# Refining a minibinder against an SCP2 domain

The target is an SCP2 domain-containing protein from Anaerolinea.

Target sequence: MQVQSEKFWRVEEIMQEPEKNQITQILLQAFQPEKAGGIKAVIQVELSGMNGGNYYLRIENGHLEGGEGRVEKPHLTLVSDMQTLMDILQKKSDPMNAFFQGRLQVKGDMGLAMKLIQVFKNPWS

Starting binder sequence: SENEELIKKILAIFMAALIPALYVYQKKKLKEAEEKGASPEEIEKIKKEIQEYAEQAIEIKEELKQ

Computed backbone of the complex, before any changes:
Amino acid sequence: MQVQSEKFWRVEEIMQEPEKNQITQILLQAFQPEKAGGIKAVIQVELSGMNGGNYYLRIENGHLEGGEGRVEKPHLTLVSDMQTLMDILQKKSDPMNAFFQGRLQVKGDMGLAMKLIQVFKNPWS
Amino acid sequence: SENEELIKKILAIFMAALIPALYVYQKKKLKEAEEKGASPEEIEKIKKEIQEYAEQAIEIKEELKQ
């Protein structure tokens, strides 16, 4: 398994704090890779503030990958500060309130975003 | 596997932010479709999508209260 080992170190540090976040587990269970086969999407995540950074997700051929860094032409960009994400992961805030308070922004191809949401089943129905 | 877990967590955060963004986006599209006299089938499809986003948002909010 040859992966960018430096990015693993930073990933591990971030993952430790919110590992038991219930919202994360719900969304992970909702991912349906068999429905993502025709979708190609590059998503940029920009986190400002202390311990922030730039991260990306790539969906292609029913496969997800991600890493650290900026991509040149993302289809969608999520913009937030690191504290907002940590508050959500620690159950101190919800993403709905954060979005309407302007602490979360989603930019880019909203038509593609509509397709992406369809590859995740609704775990509450 | 560690990279896979990061991807899943980033995706979960992305999905949590995407749902309210799509809700707002689709409400704008519904208003535009009604003003342009779109077909009843198109309007109903948009309304169903809005309802699904609202339901997902409510369920996420309820899970966060625990």

All structures here are predicted, and every binding outcome is inferred from them rather than measured.

## Helix 1 and its hydrophobic contacts

The first variant combines L11D and Y25K in the binder's helix 1, where L11 rests against target L57, L64 and F120, and Y25 against target M110. With both applied, binding is presumably greatly reduced. No reliable bound arrangement emerges. Placing charges against nonpolar side chains is probably costly, though neither mutation can be blamed individually.

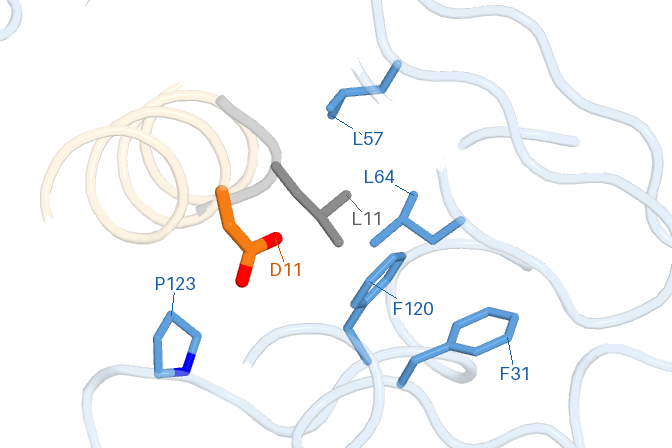
L11D with target F31, L57, L64, F120 and P123, showing the old side chain in gray, the new in orange and target residues in blue. Throughout, dashed lines are the polar contacts of just the one model drawn; the text counts only contacts that most of the models share.

E5Q, also made on the starting design, removes the charge from a glutamate that only grazes target M15. According to the prediction, it makes the binder no better or worse at holding the target. Q5 has no lasting partner, suggesting that this charge matters little.

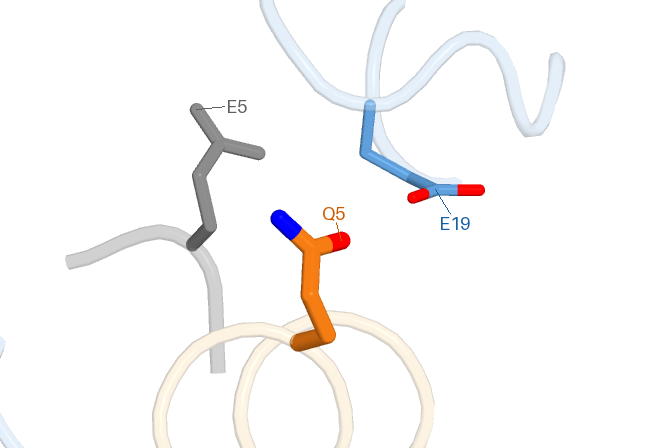
E5Q with target E19, the old binder laid onto the new pose.

L22P replaces a helix 1 leucine nestled among target M110, A113, M114 and I117. The predicted effect is a looser hold, and the binder can no longer be placed with confidence. Proline lacks both leucine's reach and the backbone NH needed for helical hydrogen bonding, so packing and helix shape may both suffer.

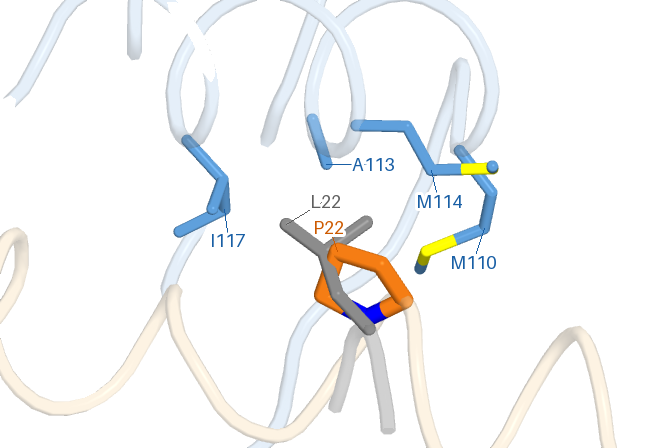
L22P with target M110, A113, M114 and I117.

## The end of helix 2

E63Y puts an aromatic ring where the binder's glutamate lies against target I26. Introduced into this binder, it is predicted to be neutral for binding. The pose shifts and Y63 meets target W124, while helix 1 gains some contacts and loses others, perhaps an even trade. The starting sequence remains the best design so far.

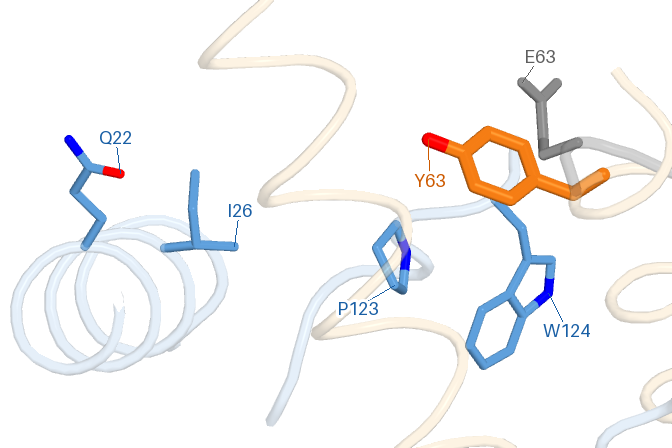
E63Y with target Q22, I26, P123 and W124.

L64F enlarges the neighboring leucine, which touches target I23, D94 and P95. According to the structural model, it greatly increases binding, and the variant becomes the best design so far. F64 lies against target I88, P95 and W124. The binder also shifts, bringing its E4 and K8 onto target I26 and its I7 onto target I23. The gain may come from the ring's fit among nonpolar neighbors, from the new pose, or from both.

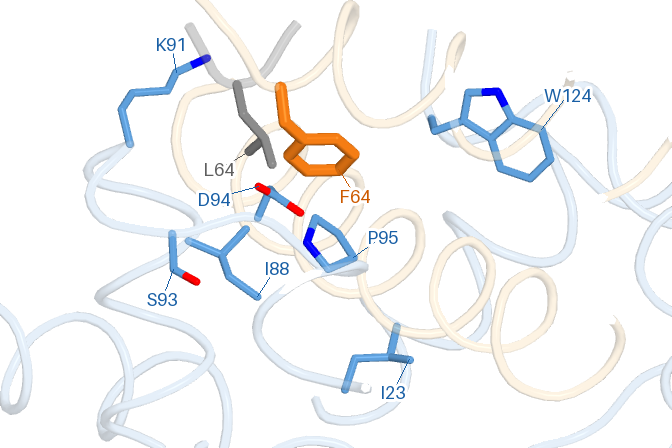
L64F with target residues including I23, I88, D94, P95 and W124.

## The body of helix 2 and the far end of helix 1

E52K reverses the charge of a helix 2 residue that has no consistent contact with the target. With E52K applied, binding is presumably maintained. The lysine finds no partner either, which probably explains the indifference, and it is not kept.

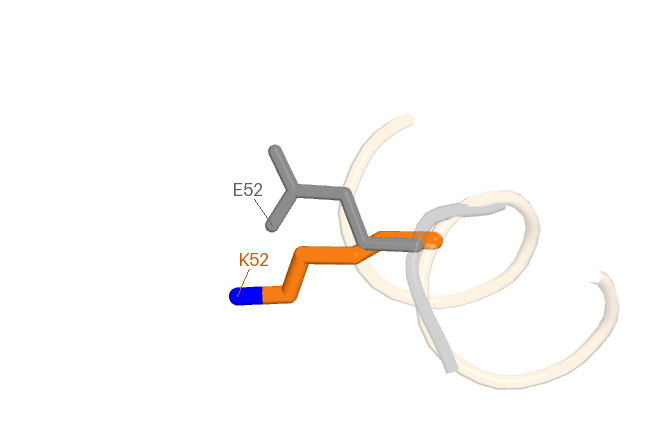
E52K, with no target residue close enough to draw.

Y25W expands the binder ring that leans on target M110. According to the prediction, it makes the binder better at holding the target, and it is carried forward with L64F. W25 spans target M110 and M114. Flexible methionine side chains mold well to aromatic faces, so covering both is a plausible source of the gain.

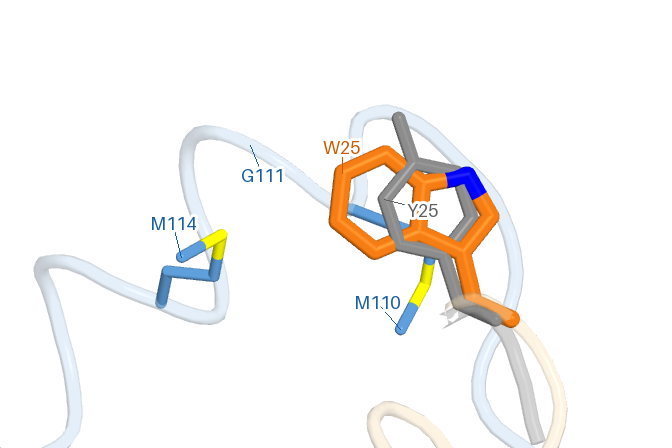
Y25W with target M110, G111 and M114.

The next variant pairs A21P with K61H. Binder A21 sits against target F99 and V106, while binder K61 forms a salt bridge with target D94 and touches target M96. The computed effect is a far looser hold, with no dependable pose, and both mutations are dropped. Proline may distort helix 1, and the shorter, mostly uncharged histidine is a poor substitute in a salt bridge, but this variant cannot separate the two effects.

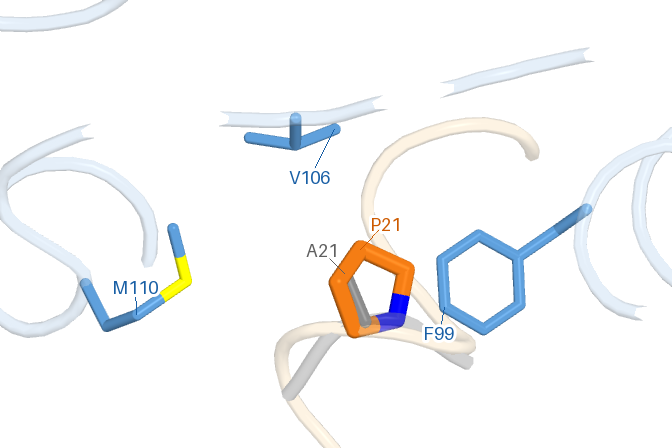
A21P with target F99, V106 and M110.

K61V alone replaces that same lysine beside target D94 and M96. Introduced into this binder, it is a large predicted setback, again without a credible pose, so K61 stays. Valine is short, uncharged and less comfortable in a helix, and any of these could contribute. Replacing K61 can therefore be damaging even without a proline elsewhere.

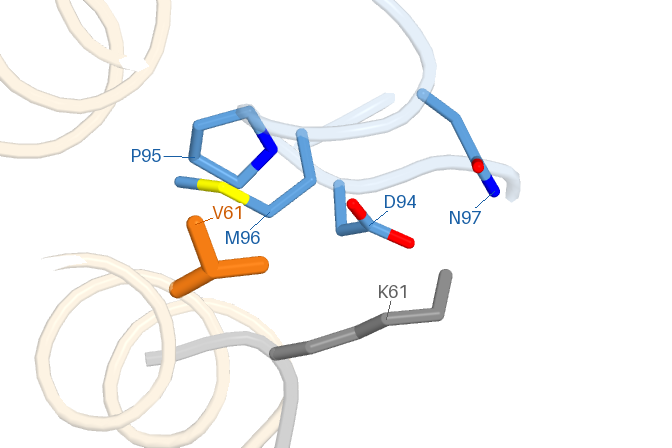
K61V laid onto the earlier design's pose, with target D94, P95, M96 and N97.

Q56K adds a charge at a helix 2 position with no stable target partner. According to the structural model, it leaves binding essentially unaffected, and it is not retained. K56 merely brushes target I117, a nonpolar residue with little to offer a charged group.

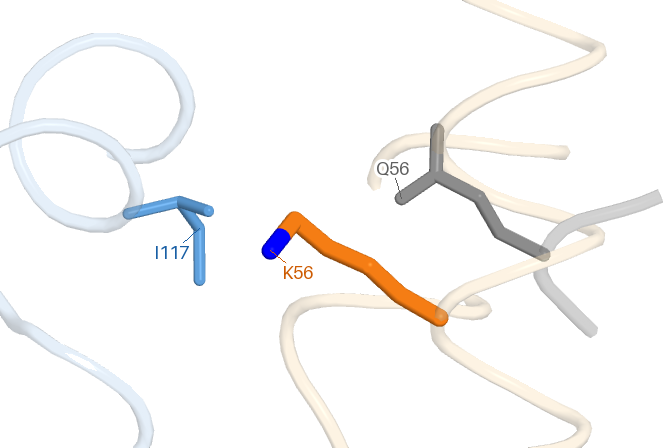
Q56K with target I117.

## The surfaces around target F99 and W124

P20L and F64I arrive together. Binder P20, within helix 1, touches target M96, F99 and F100, while binder F64 touches target I88, P95 and W124. With both applied, binding is presumably much enhanced, and this variant, which retains W25, becomes the best design so far.

L20 keeps the proline's partners, and I64 keeps target P95 and W124 but loses I88. Elsewhere, binder L6 reaches target L89, and binder I7 reaches target Q22 and I23. Leucine may make helix 1 more regular while filling the aromatic patch better, but the contribution of each mutation is unresolved.

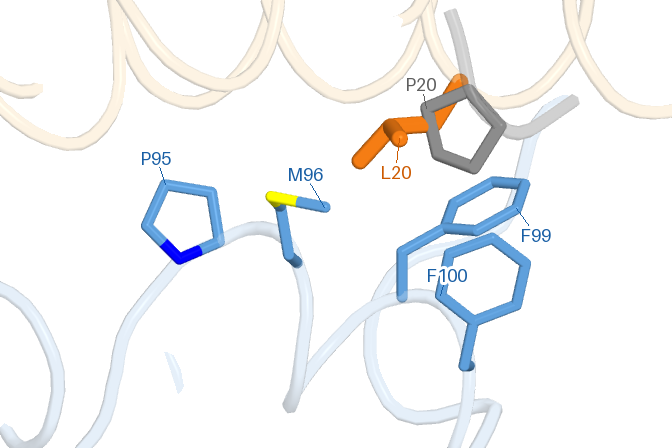
P20L with target P95, M96, F99 and F100.

E63A trims a glutamate that hydrogen-bonds to target N122 and rests on target W124. According to the prediction, the binder holds the target no better or worse, and E63 stays. Alanine still touches W124, as binder I60 now does, so the hydrogen bond appears dispensable.

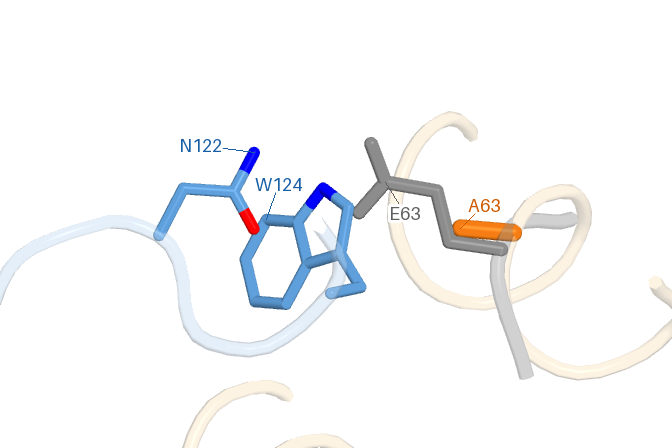
E63A with target N122 and W124.

## The opening turns of helix 1

E4I puts a hydrophobic residue where the binder's glutamate meets target I26. The expected hold is neither tighter nor looser, and the mutation is set aside. I4 has the same partner, so the nonpolar part of glutamate may already provide what this contact can offer.

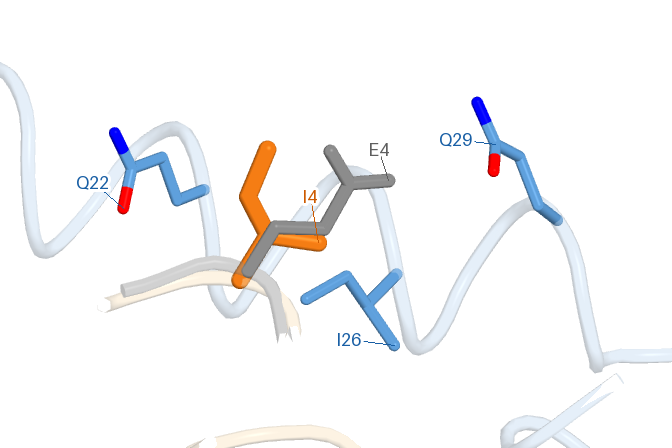
E4I with target Q22, I26 and Q29.

I10V shortens a binder side chain lying against target L89. Introduced into this binder, it is computed to be neutral and is not adopted. V10 only skims target L85 and L89, suggesting that close packing here contributes little.

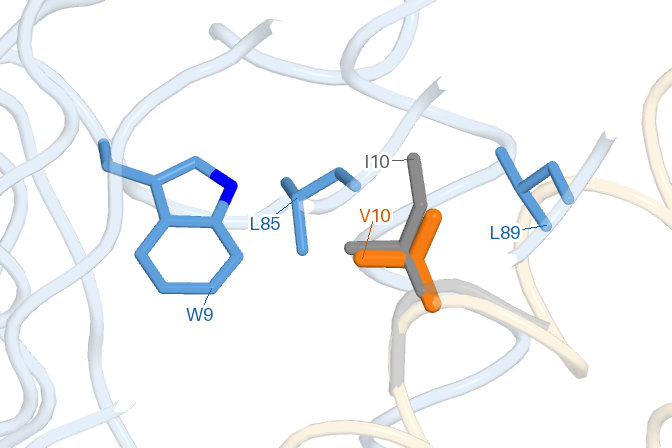
I10V with target W9, L85 and L89.

I7M and I13T change two binder isoleucines at once. I7 contacts target Q22, I23 and I26, and I13 contacts target L85, I88, L89 and L104. According to the structural model, the pair leaves binding about the same, and neither is kept. M7 retains target Q22 and I23, while T13 touches target P95 and L104. Hydrophobic packing is lost, so the contacts do not readily explain this tolerance.

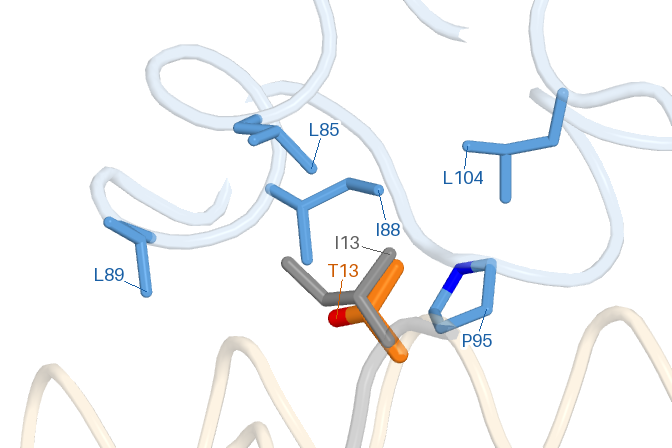
I13T with target L85, I88, L89, P95 and L104.

## The target's methionine patch

W25L exchanges the binder ring covering target M110 and M114 for a smaller aliphatic side chain. With W25L applied, binding is presumably reduced, so W25 stays. L25 reaches only M110. The loss of M114 or of the aromatic face probably matters, and a regained salt bridge between binder K61 and target D94 does not make up for it.

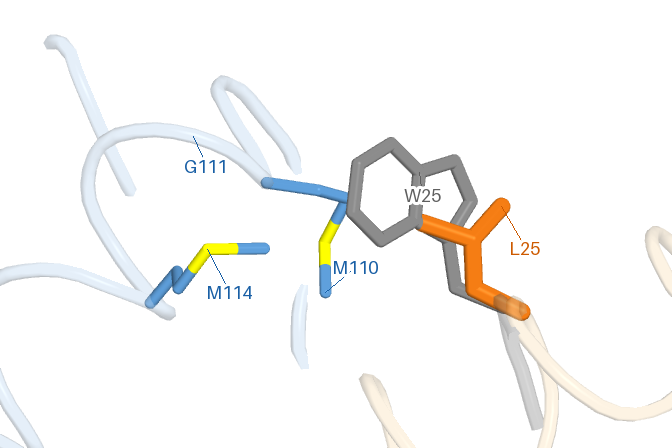
W25L with target M110, G111 and M114.

W25Y restores the original tyrosine in place of the tryptophan on target M110 and M114. According to the prediction, it makes the binder no better or worse at holding the target, and W25 is retained. Y25 now touches both methionines, whereas earlier it reached only M110. Covering the patch may thus matter more than which ring does so, and a mutation's value can depend on the surrounding sequence.

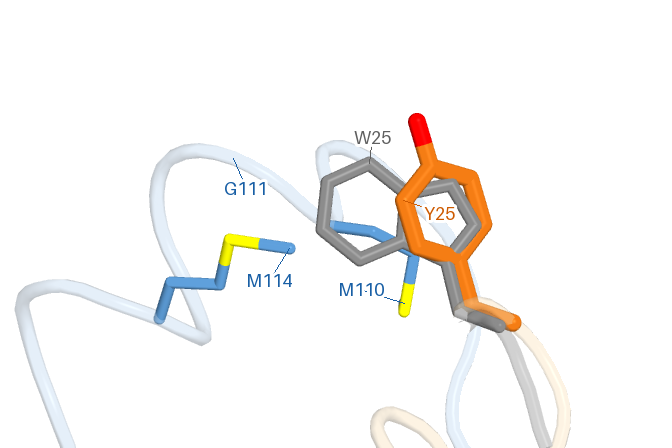
W25Y with target M110, G111 and M114.

## The whole interface

The best design overall carries P20L, Y25W and L64I relative to the start. Its interface is modelled with confidence, and it is predicted to bind far better than the starting binder.

Final sequence: SENEELIKKILAIFMAALILALYVWQKKKLKEAEEKGASPEEIEKIKKEIQEYAEQAIEIKEEIKQ

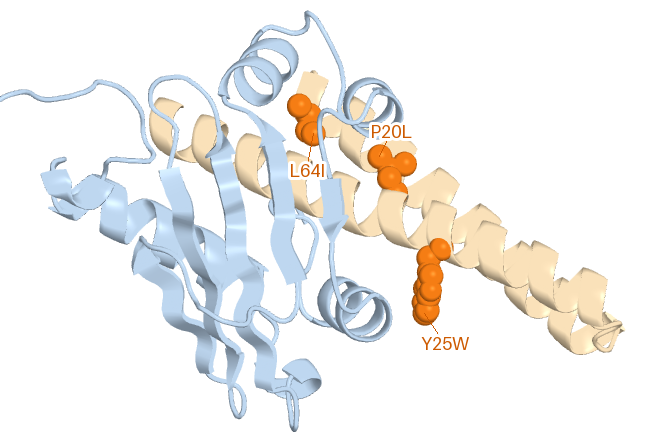
The final complex, with the target pale blue, the binder pale orange and side chains that differ from the start as orange spheres.

The predictions favor an uninterrupted helix 1 with a hydrophobic face. On that face, L20 meets target M96, F99 and F100, the small A21 meets target F99 and V106, and L22 meets target M110, A113, M114 and I117. Position 25 does best with an aromatic ring spanning both methionines. Binder F14 and L18 also lie against the target's strands, though neither is varied here.

On helix 2, the predictions favor lysine at 61, alongside target D94, P95 and M96, and a hydrophobic residue at 64 that reaches target P95 and W124, as phenylalanine and isoleucine both do. Binder positions 4, 5, 7, 10, 13, 52, 56 and 63 tolerate the substitutions tried without clear gain. The predictions argue against proline at 22, leucine at 25 and valine at 61. They also disfavor charges at 11 and 25, and proline at 21 with histidine at 61, although each of those is seen only as a pair.